Substitutions in a minibinder against a RimJ/RimL family N-acetyltransferase

An arginine on one strand of the target lay where the binder's first and second helices converged, meeting a tyrosine, a glutamate and a glutamine. The target was a RimJ/RimL family protein N-acetyltransferase from the FCB group, and the binder was a helical design of 68 residues. All structures and outcomes here were computed, and none was measured in an assay.

Target sequence: MIVKIRPLQEQDAYTSVKWRNDPEVFKYTGNTYKNEILLETELAWINRVIKNENEYRCAILADGVYVGNIYLTDITNESAEYHIFIGNKDYWGKGVAKQASLQILQYAFQKLKLKLVHLRVNRKNDSAIHLYKKIGFVEDSIDGDWILMLKKQVAQ

Starting binder sequence: MLSDDERRELLERIREKYRRREAAIRAVAASGEYGYSAEQLHAMSQIKDFSTPEAERAYAALLDIQAR

Predicted complex (target, then binder):
């Protein structure tokens, strides 16, 4: 399976809106939506976020199929916050998230020259914590249900 | 390459950023103004996502408070 990331595009909304309306996809992050999310709402969201200068938001492609999103947000000269979800459930447990993560972390450390990438994860989300440890994140601290995890640049 | 002191300062800035985010989440939830619980605001901050104008305003208030 060939996994690639590319910048998020307006037409991705036609697929990602289906993920918004699937409560299983956001089980551990919570589904804040009381009503069905309309395509026009998703289009507005994508058009807004792709213009954000302090972010790098990508689509995850698995054998050319758009299956999830992966982001760096709050980008500074030294660090960024990392986010990922795999919206297409048929691609869960197949190493897609790991491959996408290694690519965006390479971009973070080699292209953006960041020193540190960080994330928060719910301590009950064992599969995500396992993934993050496999790709080199280390637990830093816990605040309530949320674990702060860090990945440092390896000295070059 | 960061010195040990520079690395320590960077880590403390990141920890403080998340402490400020947690405080902002609690403040927005306690206000009652936007109708979102702290758990829902945590979800919004985790995926950086807003589905409605009300959610967008709540998250904007969170970011404003967090930046203080």
């Amino acid at each position: 399976m060939i996994v690639k990331i590319r910048p998020l595009q307006e037409q991705d909304a036609y697929t990602s809106v289906k993920w918004r309306n699937d409560p299983e996809v956001f089980k551990y992050t919570g589904n804040t939506y009381k009503n069905e999310i309309l395509l026009e709402t998703e289009l507005a969201w994508i058009n807004r976020v792709i213009k954000n200068e302090n972010e790098y938001r990508c689509a995850i492609l698995a054998d050319g199929v758009y299956v999830g999103n992966i982001y760096l947000t709050d980008i500074t000269n030294e660090s960024a916050e990392y986010h990922i979800f795999i919206g297409n459930k048929d691609y869960w447990g197949k190493g897609v998230a790991k491959q996408a993560s290694l690519q965006i972390l390479q971009y973070a450390f080699q292209k953006l020259k960041l020193k540190l990438v960080h994330l928060r994860v719910n301590r009950k989300n064992d599969s995500a914590i396992h993934l993050y440890k496999k790709i080199g994140f280390v637990e830093d601290s816990i605040d309530g249900d949320w674990i702060l995890m860090l990945k440092k640049q390896v000295a070059q | 390459m960061l010195s040990d002191d520079e690395r320590r300062e960077l880590l403390e800035r990141i920890r403080e950023k998340y402490r400020r985010r947690e405080a902002a989440i609690r403040a927005v939830a306690a206000s009652g103004e936007y109708g979102y619980s702290a758990e829902q605001l945590h979800a919004m901050s985790q995926i950086k996502d807003f589905s409605t104008p009300e959610a967008e305003r709540a998250y904007a208030a969170l970011l404003d408070i967090q930046a203080r």

Each variant was built on the best design so far, and a substitution was carried forward only if it improved on that design.

1. Leu10Trp enlarged a residue in the binder's first helix that rested against target Glu78 and Leu116. Under this variant, interaction was predicted to be disfavoured. The tryptophan kept Glu78 but traded Leu116 for target Lys115, suggesting that the large ring fitted the hydrophobic contact less well.

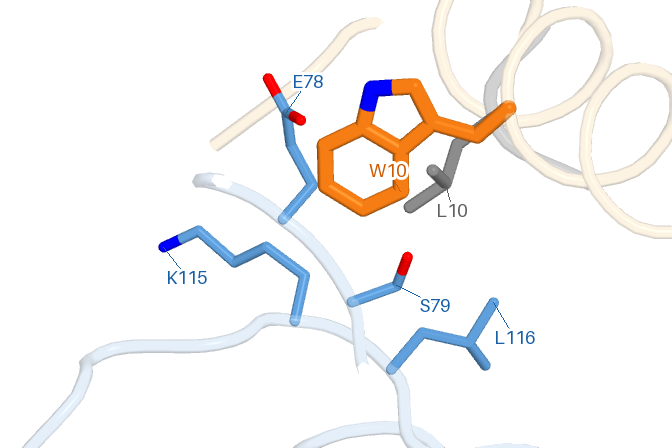
Leu10Trp, with the old side chain in gray, the new one in orange, and target Glu78, Lys115 and Leu116 in blue. The close-ups each come from a single predicted structure, whose polar contacts are dashed; a bond that most other predictions lack is treated as absent in the text.

2. Glu22Arg reversed a first-helix charge that paired with target Arg120 but sat near target Asp143. Modelled binding moved downward. The arginine paired with Asp143, but the binder shifted and its second helix lost contacts with target Trp146, Thr32 and His83. The new salt bridge apparently did not repay these losses.

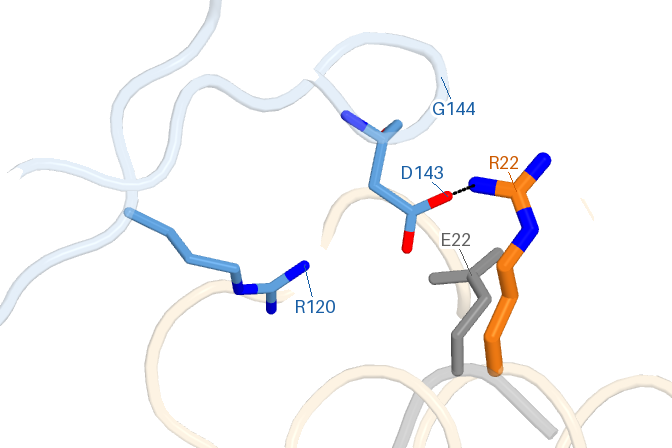
Glu22Arg beside target Arg120 and Asp143.

3. Tyr18Glu removed a first-helix ring that lay against target Glu81, His118, Arg120 and Leu148 and hydrogen-bonded to His118. This made for a worse predicted binder. In a shifted pose, the glutamate formed only a salt bridge with Arg120, probably a poor exchange for the ring's broad packing.

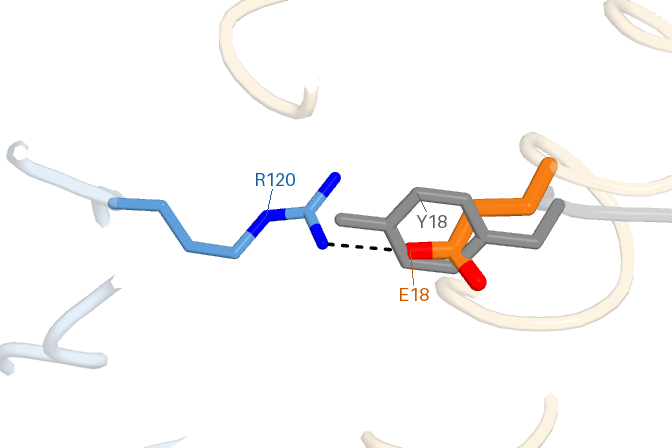
Tyr18Glu near target Arg120, with the old binder laid onto the new pose.

4. Tyr18Asn replaced the same well-packed ring with a small neutral amide. Interaction was again predicted to be disfavoured. The asparagine touched only target Arg120. Since charged and neutral replacements both fell short, the likely cost was losing the tyrosine's bulk and hydrogen bond.

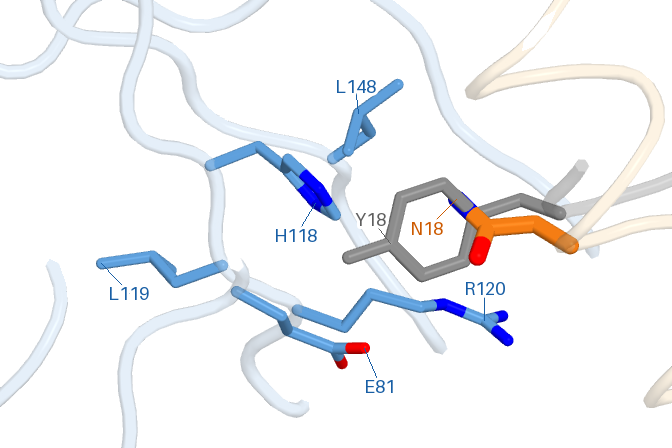
Tyr18Asn among target Glu81, His118, Arg120 and Leu148.

5. Arg15His changed a first-helix residue that formed a salt bridge with target Asp140. Computed binding moved neither up nor down appreciably. The histidine hydrogen-bonded to Asp140, so a polar contact seemed sufficient there.

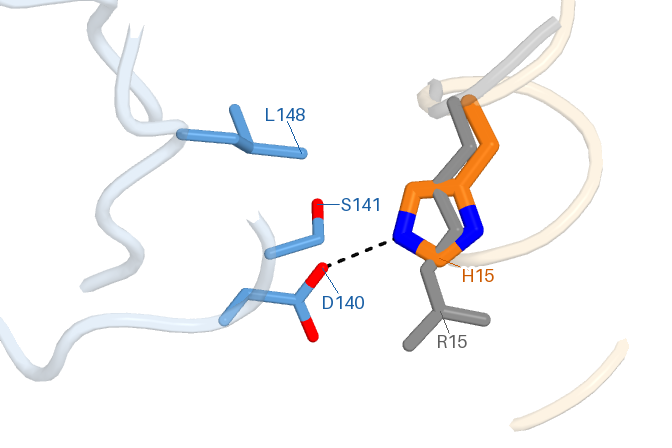
Arg15His beside target Asp140 and Ser141.

6. Met1Ala shortened the binder's first residue, which only grazed target Lys115. The predicted result was an essentially unchanged binder. Alanine made the same glancing contact, consistent with a terminus that contributed little.

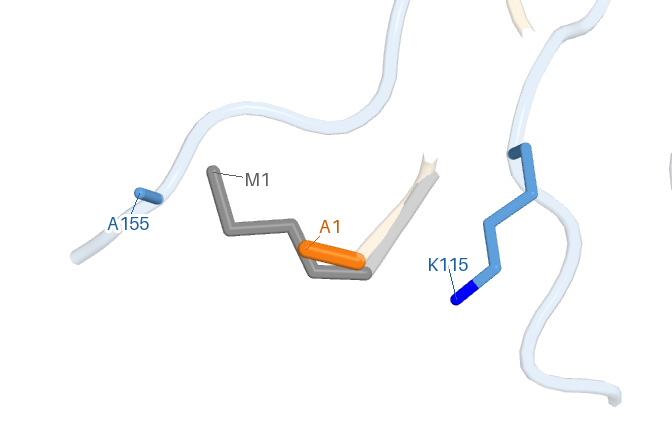
Met1Ala near target Lys115 and Ala155.

7. His42Asn altered a second-helix residue lying against target Trp146. Interaction was predicted to be favoured, and the substitution was kept. The asparagine retained Trp146, while binder Ser51 gained backbone hydrogen bonds with target Tyr33 and Arg48. The compact amide may have let the helix and following loop settle better.

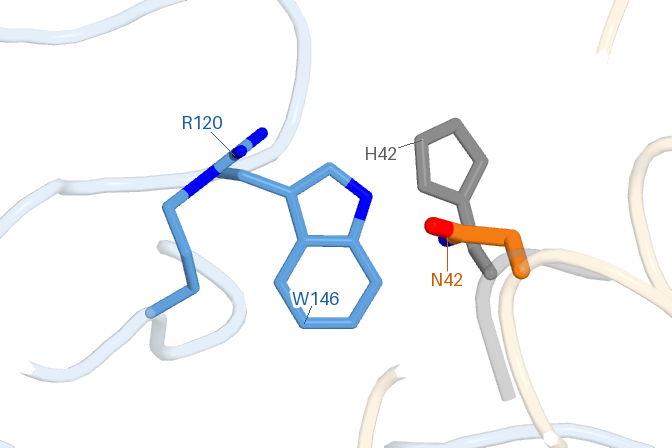
His42Asn with target Arg120 and Trp146.

8. Ile47Thr changed the end of the second helix, where isoleucine touched target Phe26. Modelled binding moved upward, and this became the best design so far. The threonine lay against target Thr29 and made a backbone hydrogen bond with target Tyr71, possibly because a smaller side chain allowed a closer approach.

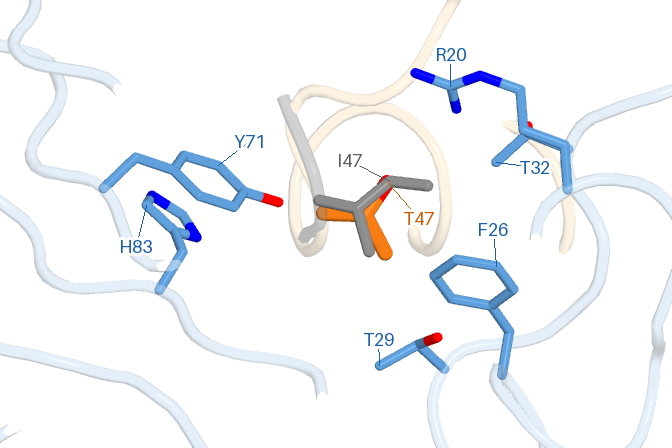
Ile47Thr among target Phe26, Thr29 and Tyr71.

9. Met44Ser trimmed a second-helix residue that merely brushed target Thr32. It made for a far worse predicted binder. The serine had no stable target contact, and the backbone hydrogen bond between binder Thr47 and target Tyr71 disappeared. Methionine's own slight contact did not explain so large a drop; it may have supported the local structure.

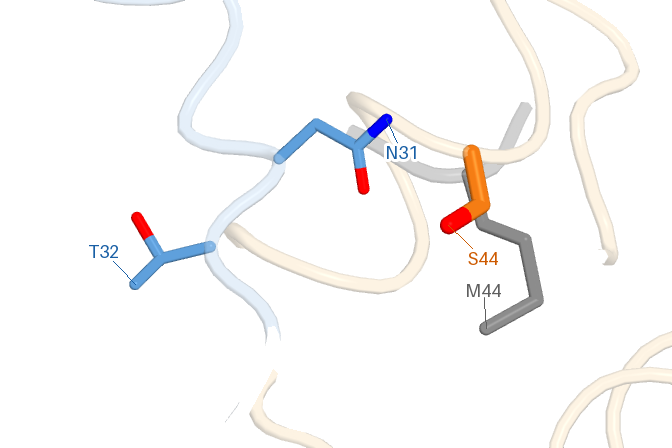
Met44Ser near target Asn31 and Thr32.

10. Arg13Tyr replaced a first-helix arginine paired with target Glu78. Interaction was predicted to be largely unaffected. The tyrosine only skimmed target Thr76, which suggested that the salt bridge was dispensable.

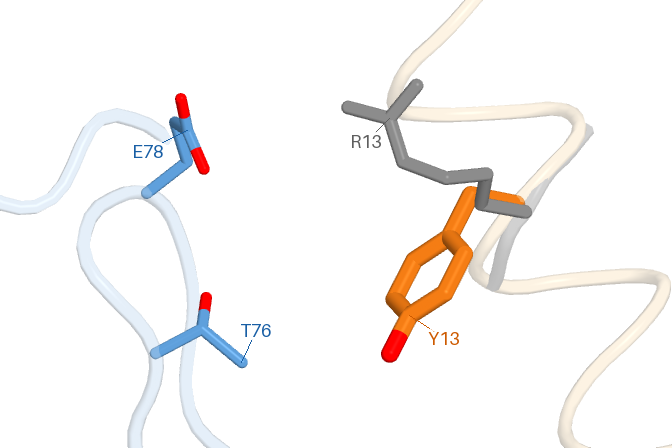
Arg13Tyr beside target Thr76 and Glu78.

11. Lys48Gly removed a binder loop side chain that touched target Thr73 and His83 and formed salt bridges with target Asp74 and Glu81. Computed binding rose, and the glycine was carried forward. The backbone hydrogen bond with target Arg57 survived, and binder Asp49 gained packing against target Tyr71. Glycine's conformational freedom may have seated the loop better, while binder Lys17 still paired with those acids.

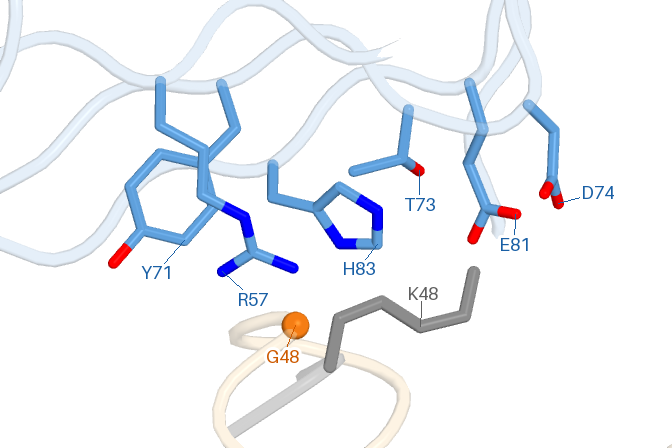
Lys48Gly among target Arg57, Tyr71, Asp74 and Glu81.

12. Asp49Tyr replaced a loop carboxylate that paired with target Arg20 and Arg57, hydrogen-bonded to target Tyr71 and touched target Trp45. The binder was predicted to be much worse. The tyrosine lay against target Arg20, Tyr33, Ile37 and Trp45 and hydrogen-bonded to target Glu42, but these contacts apparently could not replace a negative charge between arginines.

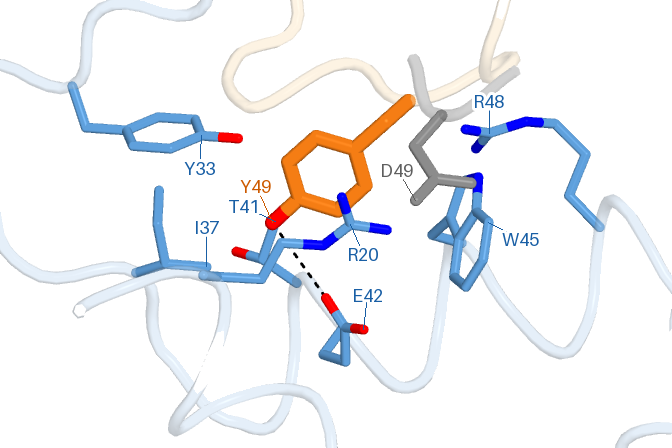
Asp49Tyr with target Arg20, Tyr33, Glu42 and Trp45.

13. Gln40His changed a second-helix residue resting on target Gly30. Interaction was predicted to be strongly disfavoured. The histidine scarcely reached target Asn31. A rigid ring may have followed this target loop less well than flexible glutamine, though the contacts hardly accounted for the size of the loss.

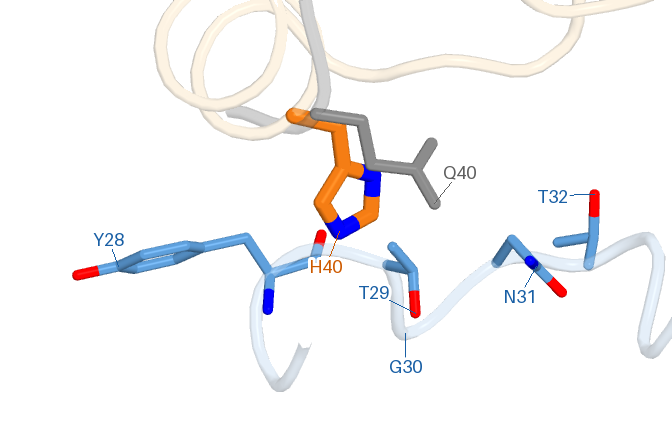
Gln40His near target Gly30 and Asn31.

14. Ile14Val shortened a first-helix residue nestled against target Leu116, His118 and Leu148. Modelled binding stayed about level, so isoleucine remained. Valine lost Leu148 but kept the others, which seemed to be enough packing.

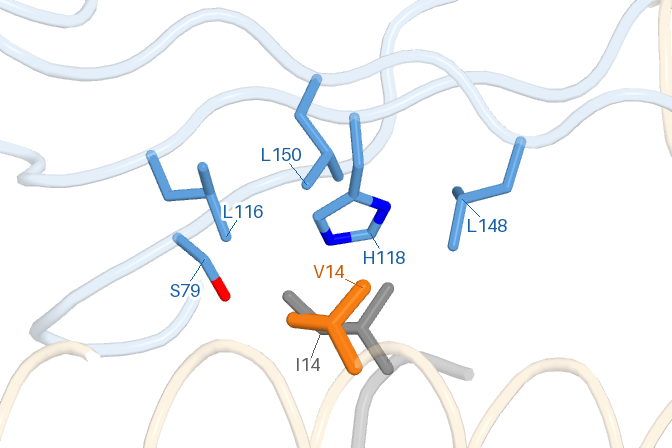
Ile14Val with target Leu116, His118 and Leu148.

15. Asn42Val replaced the second-helix amide, which in the best design so far touched target Trp146 and also hydrogen-bonded to target Arg120. This gave a far worse predicted binder. Valine kept the Trp146 contact but could not make the hydrogen bond, the probable source of the loss.

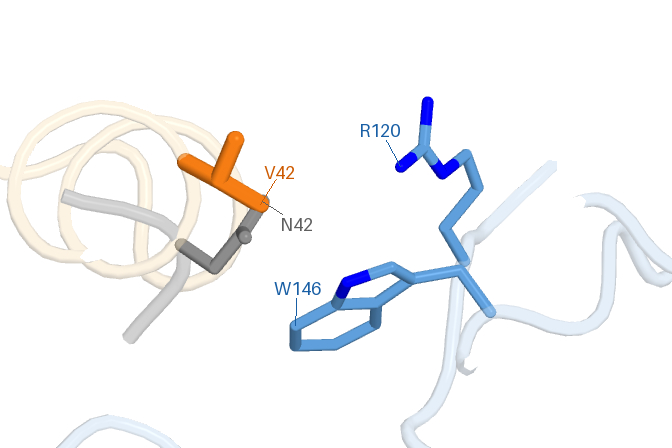
Asn42Val beside target Arg120 and Trp146.

16. Asn42Arg put a long cation in place of the same amide, next to target Arg120 and Trp146. Interaction was predicted to be heavily disfavoured. Again only the Trp146 contact remained, and binder Glu22 lost its salt bridge with Arg120. Charge repulsion may have compounded the missing hydrogen bond.

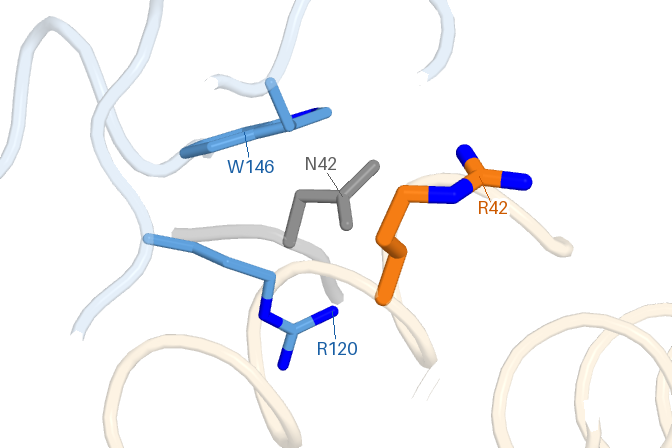
Asn42Arg beside target Arg120 and Trp146.

17. Asp49Leu exchanged the loop carboxylate between target Arg20 and Arg57 for a hydrocarbon of similar shape. Computed binding fell sharply. The leucine lay against target Thr29 and Phe85 instead, and binder Gly48 lost its backbone hydrogen bond with Arg57. As with tyrosine, the result suggested that the charge anchored this loop.

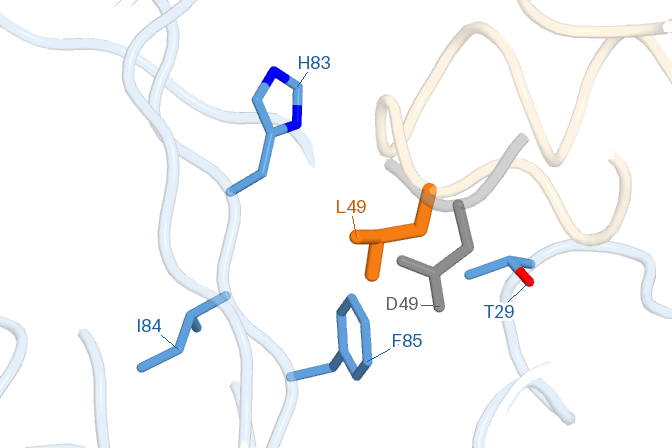
Asp49Leu near target Thr29 and Phe85, with the old binder laid onto the new pose.

The best design overall was His42Asn/Ile47Thr/Lys48Gly, which had a confidently modelled interface and was predicted to bind far better than the start.

Final binder sequence: MLSDDERRELLERIREKYRRREAAIRAVAASGEYGYSAEQLNAMSQTGDFSTPEAERAYAALLDIQAR

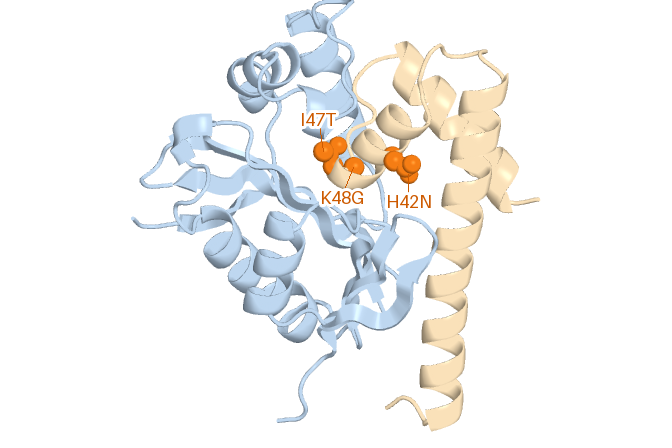
The final complex, with the target in pale blue, the binder in pale orange and the side chains that differ from the start as orange spheres.

The predictions favoured a binder with a carboxylate at position 49 between target Arg20 and Arg57, a small amide at 42 beside target Arg120 and Trp146, and a tyrosine at 18 spanning target Glu81, His118, Arg120 and Leu148. They also favoured small residues where the second helix became a loop, threonine at 47 and glycine at 48, in a stretch that made backbone hydrogen bonds with the target. Binder Leu10, Glu22, Gln40 and Met44 were each preferred to the one alternative tried, the last two strongly and for uncertain reasons. Binder positions 1, 13, 14 and 15 tolerated their substitutions without gain. The models argued against uncharged hydrophobic or aromatic side chains at 49, valine or arginine at 42, short polar residues at 18, a positive charge at 22 and a bulky ring at 10.